Side-chain substitutions in an antibody Fv directed at SypF

A binder that covers a mixed protein surface has to bury nonpolar side chains without depriving their polar neighbours of hydrogen bonds. The site considered here, on the signal transduction histidine kinase SypF of Vibrio ishigakensis, poses this problem: it is largely helical, with leucines and a phenylalanine set among amides, hydroxyls and carboxylates.

Target sequence, possibly a single domain: MIKHRLMNMIQQDEPPKDSSSESNKERAHMSDSLIDTQVLDQMVADTSAEVLPMLIDAFLEESATRMSEIESALTTQDVKLLEFESHTLGSTALAMGARSLGNLSRAVEAHCINGQLEQAFSKGANLPPLLIQTRDALEEHKNSL

Starting Fv: VH: QVQLVQSGAEVKKPGSSVKVSCKASGGTDDDNNFSWVRQAPGQGLEWMGWINAEYGFANYAQKFQGRVIITADESSNTAYMELNSLKSEDTAVYYCAKIRIFGEYDGGNTIVVVLDIWGQGTMVTVSS VL: DIVLTQTPLSLPVSLGDQASISCRSSQSLLQSNGNNYFHWYLQKPGQSPKLLIYKVSNRASGVPDRFSGSGSGTDFTLKISRVEAEDLGVYFCSQITLTHTSTFGAGTKLELK

This is the structural model for those sequences.
């Protein structure tokens, strides 16, 4: 299962915490850097250059389902579906170095768990368009290999 | 309560860029969603895009994709709109507005989304 | 993309007249939860737009009861039962989705004959 392979990678490695030591002003530019290529470079170093395109393709296929389900959750205001899908997307996004998408997905999930409906749907509205941009960035990265 | 104050009017030459600021003050920061809308002289309102200032993510209207950059600084509660490769057709008043999201009190758990609070507008004139 | 078409584009009136403004959407705005996320704004001369009616028929704070909105799906109407001088300006219909994308109609100028 594509989702299962991505989840196994996440559970063995936490994102490096030293990347969070950047200045606060640098964090305000998250829209300029959708993919942390250091995460992708480490994946290649730990495996091989040939594995990365396969993982990107797996993410592209898996996230299409996530996007459809998130859009459904938003339009029907289904907080349990939004919680489940944002949890899943968050884990897979962080494994691929998509920090903006992953952090947003985690925030949406947290709002769902805490019953904060207005915040959940407010931030959740960002997920589909950010996912589209993230998919485009990963595809562009794959094509440059 | 919440007020949006935009930067002052600008006169620009074709081919240049403009960056308009929009600072929110006087309210809570629970909802950091800003929208940008422009209005050419004697014309209607044209939506350009929106941003969540907390996460720095922007979404753009298709017409402006590739020419507009919307950013935000959460620490100063300020959103920015930069429009590149200006043409005379870009002469307009540029508005920021807060996207307000609230639950309706009627037992239906309905989320309502509106552009509730608008800035004063920033006139941008593009002329040779 | 959703297109909102307002008619008329100009509506000359005398004070005290009833006024009616129509807005038609290229796609149904009726959501599965039964709501239409469709709104009306008024822009008075020299001012920013202000929210007038939200979610088809709910008057924003401070809006007099002579304003009423109706409709569903693709067809929406704003009525003013008795036009006053302060009602003059440009009326815009709008939709905004739960993913925050927005569309505006071209506007209807309510002006004195």
């Amino acid at each position: 299962m594509i989702k299962h392979r991505l989840m196994n990678m996440i559970q063995q490695d936490e994102p490096p915490k030293d990347s969070s030591s950047e200045s606060n002003k640098e964090r305000a530019h998250m829209s300029d850097s959708l993919i942390d290529t250091q995460v992708l470079d480490q994946m290649v170093a730990d495996t091989s250059a040939e594995v990365l395109p396969m993982l990107i393709d797996a993410f592209l296929e898996e996230s299409a389902t996530r996007m459809s389900e998130i859009e459904s959750a938003l339009t029907t205001q289904d907080v349990k579906l939004l919680e489940f899908e944002s949890h899943t997307l968050g884990s897979t996004a962080l494994a691929m170095g998509a920090r903006s998408l992953g952090n947003l997905s985690r925030a949406v999930e947290a709002h769902c768990i805490n019953g904060q409906l207005e915040q959940a749907f407010s931030k959740g509205a960002n997920l589909p368009p950010l996912l589209i941009q993230t998919r485009d960035a990963l595809e562009e990265h794959k094509n440059s290999l | 309560q919440v007020q949006l104050v935009q930067s002052g009017a600008e006169v620009k030459k074709p081919g240049s860029s403009v960056k308009v600021s929009c600072k929110a003050s006087g309210g809570t920061d629970d909802d950091n969603n800003f929208s940008w809308v422009r209005q050419a002289p004697g014309q209607g309102l044209e939506w350009m895009g929106w941003i969540n200032a907390e996460y720095g993510f922007a979404n753009y209207a298709q017409k402006f994709q590739g020419r507009v950059i919307i950013t935000a600084d959460e620490s100063s509660n300020t959103a920015y709109m930069e429009l590149n490769s200006l043409k005379s057709e870009d002469t307009a008043v540029y508005y920021c507005a807060k996207i307000r999201i609230f639950g309706e009190y009627d037992g239906g758990n309905t989320i309502v989304v509106v552009l509730d609070i608008w800035g004063q507008g920033t006139m941008v004139t593009v002329s040779s | 993309d959703i297109v909102l078409t307002q008619t008329p584009l100009s509506l000359p009136v005398s004070l005290g007249d009833q006024a009616s403004i129509s807005c038609r959407s290229s796609q149904s705005l009726l959501q599965s939860n039964g709501n239409n996320y469709f709104h009306w704004y008024l822009q008075k001369p020299g001012q920013s737009p202000k929210l007038l009616i939200y979610k088809v028929s709910n008057r924003a704070s401070g809006v007099p009861d002579r304003f009423s909105g109706s409709g569903s799906g693709t067809d929406f109407t704003l009525k003013i039962s008795r036009v006053e001088a302060e009602d003059l300006g440009v009326y815009f219909c709008s939709q905004i989705t739960l993913t925050h994308t927005s569309t505006f109609g071209a506007g209807t100028k309510l002006e004195l004959k």

All structures and effects on binding are computed predictions, not measurements. Numbering is sequential along each chain and follows no antibody scheme. Binder residues are marked heavy or light, and unmarked residues belong to the target. Each step modifies the incumbent, the best design so far.

1. Heavy Tyr55→Phe in CDR-H2 is paired with light Thr97→Val in CDR-L3. The tyrosine rests on Leu104, while the threonine has no steady target contact. Relative to the starting design, the pair is predicted to improve binding, and both substitutions are kept. The phenylalanine retains Leu104 and adds Asn126, and the valine grazes Thr75. Each substitution removes a hydroxyl, which may make burial cheaper, but neither can be credited alone.

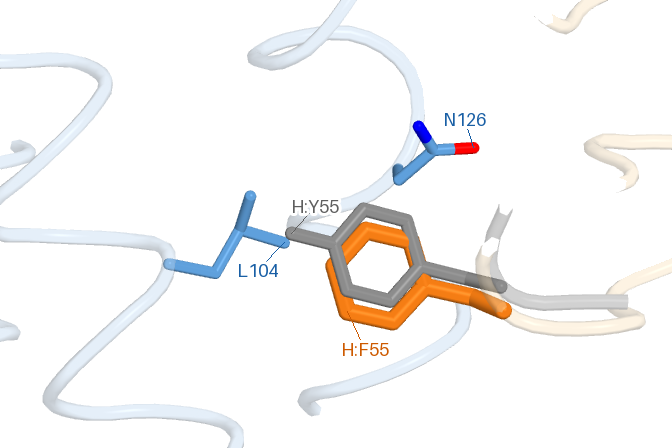
Heavy Tyr55→Phe beside Leu104 and Asn126, with the old side chain gray, the new one orange and target residues blue. Throughout, dashed lines are the polar contacts of just the one model drawn; the description keeps to bonds found in a majority of the models.

2. Heavy Asn109→Tyr alters a CDR-H3 residue with no persistent partner on the target. It gives a predicted affinity that is conserved, and the incumbent stands. The tyrosine meets Leu117 and the pose shifts, with heavy Phe57 gaining Leu34 but losing Asn126 and Pro129. Such gains and losses may cancel.

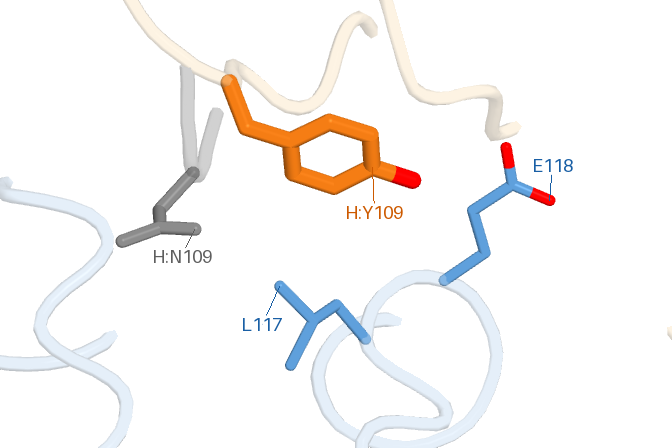
Heavy Asn109→Tyr with Leu117 and Glu118, the old binder overlaid on the new pose.

3. Light Tyr37→Phe in CDR-L1 accompanies light Leu98→Pro in CDR-L3. The tyrosine contacts Gln77, and the leucine lies against Leu74 and Phe121. The variant's computed affinity is maintained, and neither substitution is adopted. In a shifted pose, the phenylalanine still meets Gln77, while the proline touches Leu74 and Thr75. Retained packing and a new hydrogen bond from heavy Asn33 to Ser122 may offset the losses.

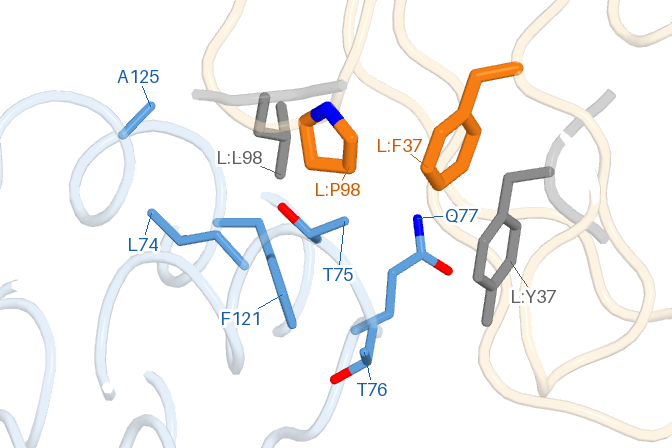
Light Tyr37→Phe and light Leu98→Pro near Leu74, Thr75, Gln77 and Phe121.

4. Light Asn33→Gly replaces a CDR-L1 residue that hydrogen-bonds to the backbone of Thr76. Modelled association is disfavored relative to the incumbent, which stays. No reliable pose emerges. Glycine lacks the amide and may loosen the loop, either of which could account for the result.

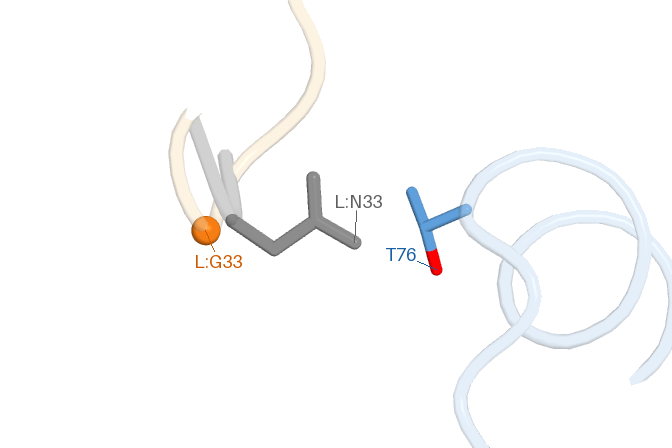
Light Asn33→Gly with Thr76, the variant overlaid on the earlier pose.

5. Light His100→Leu changes a CDR-L3 residue that brushes Ala125 and Pro129. The substitution merits attention because it is predicted to improve binding, and it is carried forward. The leucine settles on Ala125, heavy Trp50 gains Ala125 and Asn126, and light Leu98 gains Gln77, although some other packing lapses. An aliphatic side chain probably suits the alanine methyl better than a polar imidazole does.

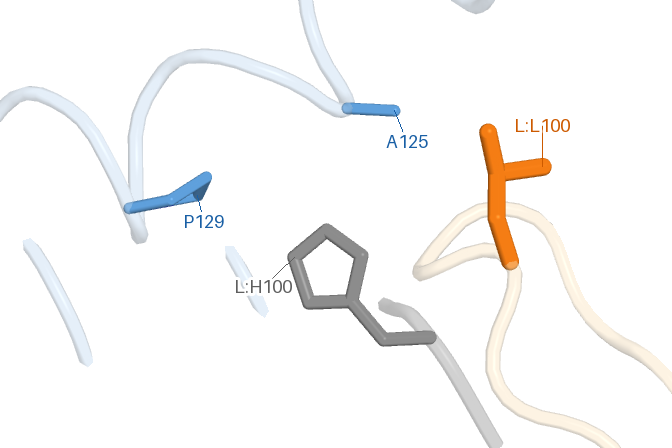
Light His100→Leu beside Ala125 and Pro129.

6. Heavy Thr110→Arg affects a CDR-H3 residue in marginal contact with Gln77. Its predicted effect is to reduce binding, and it is discarded. The arginine touches Gln77 just as lightly, so the contacts do not explain the result.

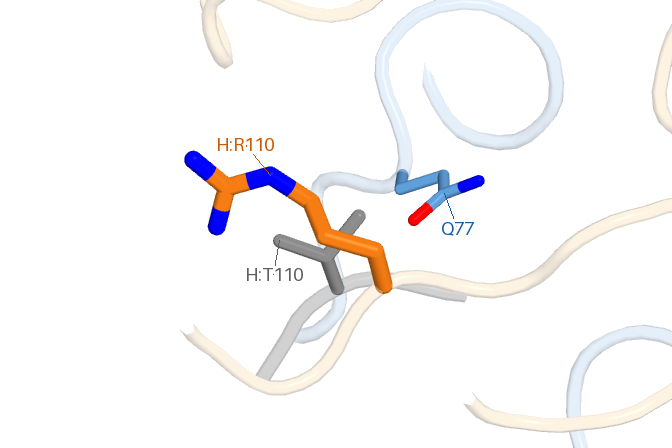
Heavy Thr110→Arg beside Gln77.

7. Light Thr99→Arg replaces a CDR-L3 residue resting on Leu74. It gives a computed affinity that is compromised, and the threonine stays. The arginine forms a salt bridge with Glu71 and reaches Ile132, but the pose moves, light Leu98 leaves Gln77 and Phe121, and heavy Trp50 leaves Ala125. The charge pair apparently fails to repay the lost packing.

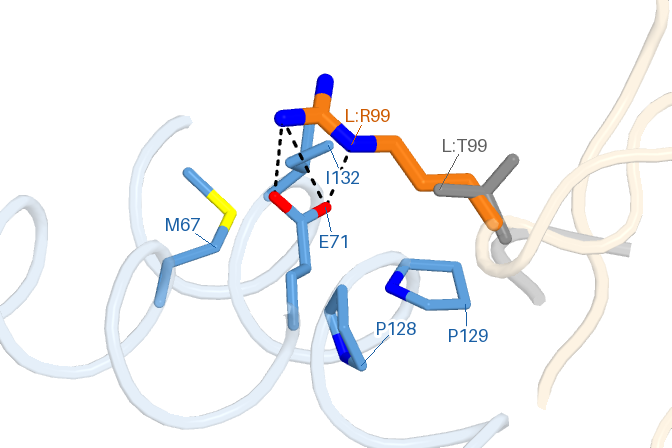
Light Thr99→Arg near Met67, Glu71 and Ile132, the old binder overlaid on the new pose.

8. Heavy Ile101→Val and heavy Gly103→Arg are made together in CDR-H3. The isoleucine contacts Ser122, and the glycine backbone hydrogen-bonds to Glu118. Predicted affinity is maintained, leaving the incumbent in place. Both interactions survive, and the arginine adds a salt bridge with Glu118, a hydrogen bond to the Gly115 backbone and packing against Leu117 and Glu118. The cost of desolvating and ordering the arginine may absorb the gain, or the smaller valine may offset it.

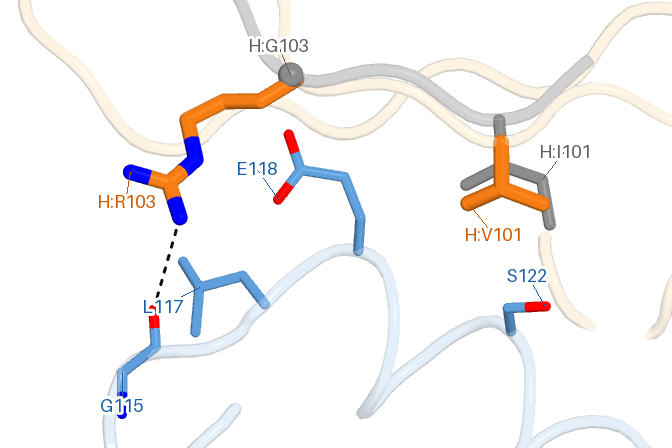
Heavy Ile101→Val and heavy Gly103→Arg with Gly115, Leu117, Glu118 and Ser122.

9. Light Leu98→Gln alters the residue now lying against Leu74, Gln77 and Phe121. Association is computed to be disfavored, and the incumbent is retained. The glutamine keeps only Leu74, and heavy Trp50 loses Ala125. An amide is probably a poor match for this largely nonpolar patch.

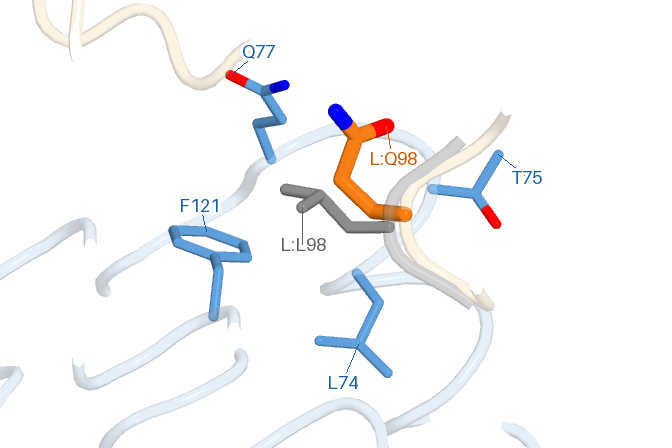
Light Leu98→Gln with Leu74, Thr75, Gln77 and Phe121.

10. Heavy Ala58→Ser in CDR-H2 is combined with light Gln31→Asp in CDR-L1. The alanine skims Pro129, and the glutamine skims Thr75 and Thr76. The pair is notable for impairing predicted binding, and it is dropped. The serine grazes Pro129 and Gln133, the aspartate lies against Thr76, and heavy Phe55 trades Leu104 for Met30 as the pose shifts. Partial burial of the carboxylate could be costly, but the two effects cannot be separated.

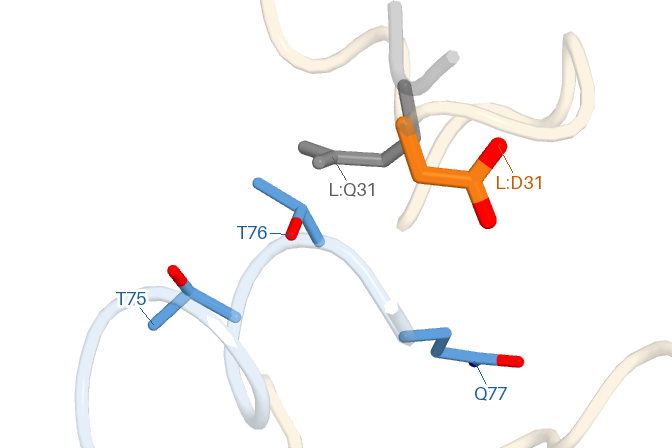
Light Gln31→Asp with Thr75, Thr76 and Gln77, the old binder overlaid on the new pose.

11. Heavy Asn52→Arg changes a CDR-H2 residue that sits against Asn126. Its modelled effect is to reduce binding, so the asparagine remains. The arginine contacts Ala125 instead, and heavy Trp50 loses both Ala125 and Asn126. The longer side chain seems to displace the tryptophan, at a cost that a new salt bridge between heavy Glu54 and target Lys123 does not cover.

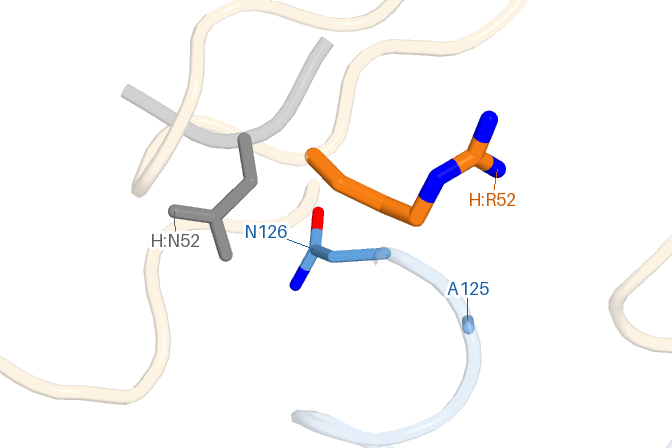
Heavy Asn52→Arg beside Ala125 and Asn126.

12. Light Leu98→Phe again replaces the leucine touching Leu74, Gln77 and Phe121. The expected affinity is compromised, and the incumbent stands. The ring retains only Leu74, the pose shifts, and light Thr99 loses its own contact with Leu74. The ring is probably too bulky, suggesting that shape matters here as well as hydrophobicity.

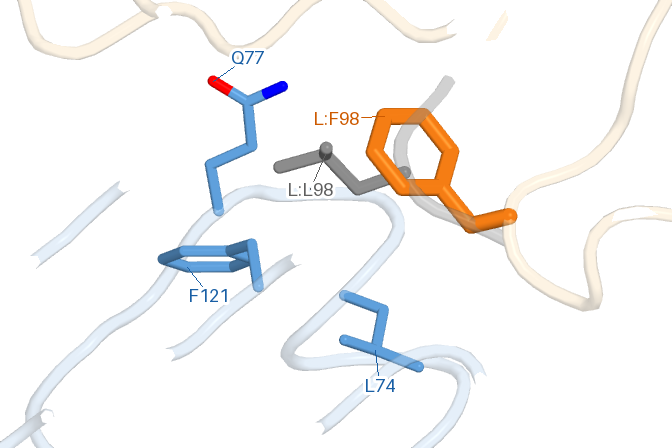
Light Leu98→Phe with Leu74, Gln77 and Phe121.

13. Heavy Ile111→Arg replaces a CDR-H3 residue that nestles among Gln77, Leu117, Glu118 and Phe121 and hydrogen-bonds to Gln77 through its backbone. Predicted affinity decreases, and the isoleucine is kept. In the altered pose the arginine touches only Leu74, and Gln77 loses its hydrogen bonds to both this position and light Tyr37. A long, charged side chain appears unable to occupy the space that the branched one fills.

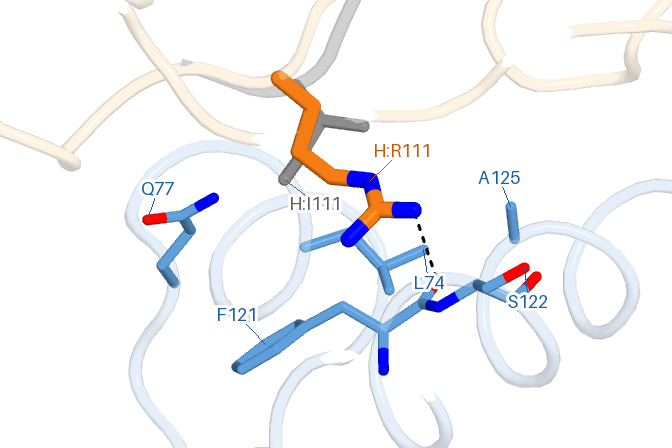
Heavy Ile111→Arg near Leu74, Gln77 and Phe121, the old binder overlaid on the new pose.

14. Heavy Phe57→Tyr modifies a CDR-H2 ring resting on Leu130. Modelled association is favored over that of the incumbent, and the substitution is adopted. The tyrosine keeps Leu130 and extends to Met30, Leu34, Pro129 and Gln133, while heavy Ile111 loses Phe121. No hydrogen bond is seen for the added hydroxyl, so broader packing is the likelier explanation.

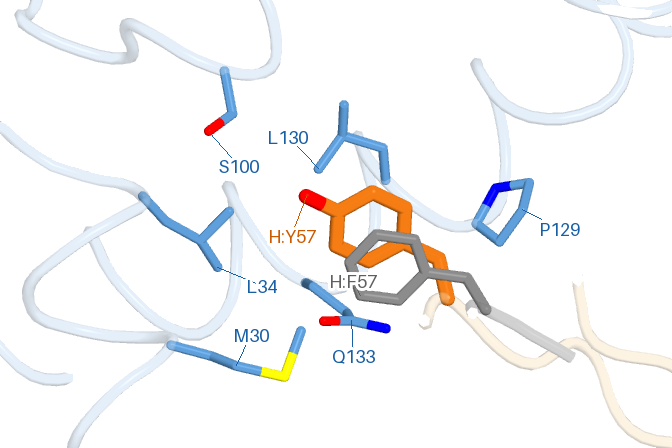
Heavy Phe57→Tyr among Met30, Leu34, Pro129, Leu130 and Gln133.

15. Heavy Thr110→Arg is joined by light Ile96→Thr in CDR-L3. The original threonine brushes Gln77, and the isoleucine has no lasting target contact. The pair is notable for severely impairing predicted binding, and it is rejected. The variant cannot be placed on the target with confidence. The arginine alone is unfavorable in step 6, and the light substitution may add to the damage by disturbing its loop, although it is never tested separately.

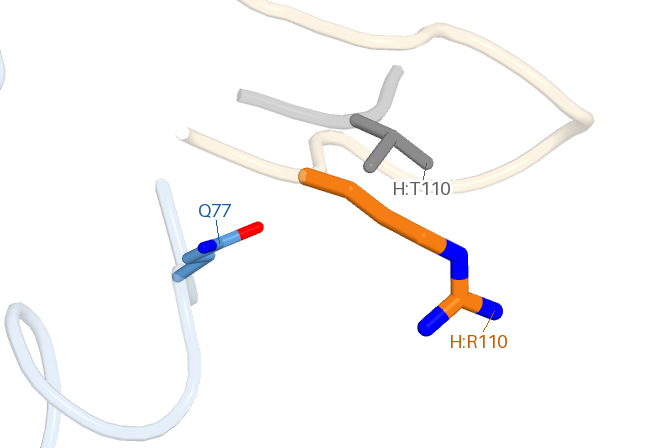
Heavy Thr110→Arg shown with Gln77.

The best design overall is that of step 14, carrying heavy Tyr55→Phe, heavy Phe57→Tyr, light Thr97→Val and light His100→Leu. It is predicted to bind far better than the starting Fv, and its interface is modelled with moderate confidence.

Final Fv: VH: QVQLVQSGAEVKKPGSSVKVSCKASGGTDDDNNFSWVRQAPGQGLEWMGWINAEFGYANYAQKFQGRVIITADESSNTAYMELNSLKSEDTAVYYCAKIRIFGEYDGGNTIVVVLDIWGQGTMVTVSS VL: DIVLTQTPLSLPVSLGDQASISCRSSQSLLQSNGNNYFHWYLQKPGQSPKLLIYKVSNRASGVPDRFSGSGSGTDFTLKISRVEAEDLGVYFCSQIVLTLTSTFGAGTKLELK

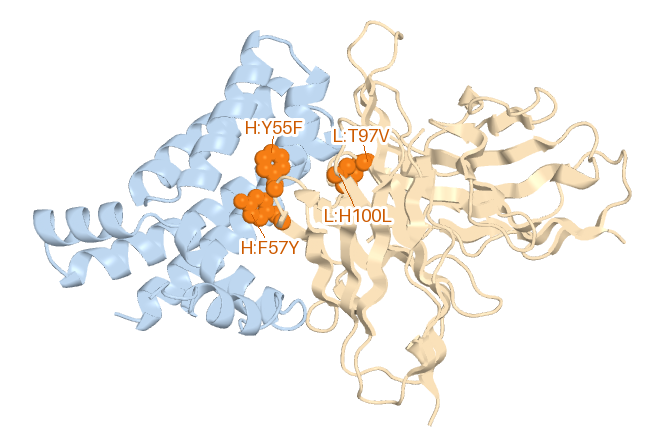
The final complex, with the target pale blue, the binder pale orange and side chains that differ from the start as orange spheres.

On this target, the predictions favor closely fitted, uncharged side chains. In CDR-H2 they favor an aromatic cluster: heavy Trp50 over Ala125, Asn126 and Pro129, heavy Phe55 on Leu104, and heavy Tyr57 around Leu130, with the compact heavy Asn52 alongside. In CDR-L3 they favor light Leu100 on Ala125, light Thr99 by Leu74, and a modest aliphatic residue at light 98, where proline is tolerated in a paired substitution but glutamine and phenylalanine are disfavored. Light Val97 and heavy Phe55 are supported only as a pair.

Around Thr76 and Gln77, the predictions favor keeping the branched heavy Ile111, the amide of light Asn33 and an aromatic ring at light 37. They disfavor arginine at heavy 52, heavy 110, heavy 111 and light 99. No variant that gains a salt bridge improves predicted binding, so existing packing is best not traded for a charge pair.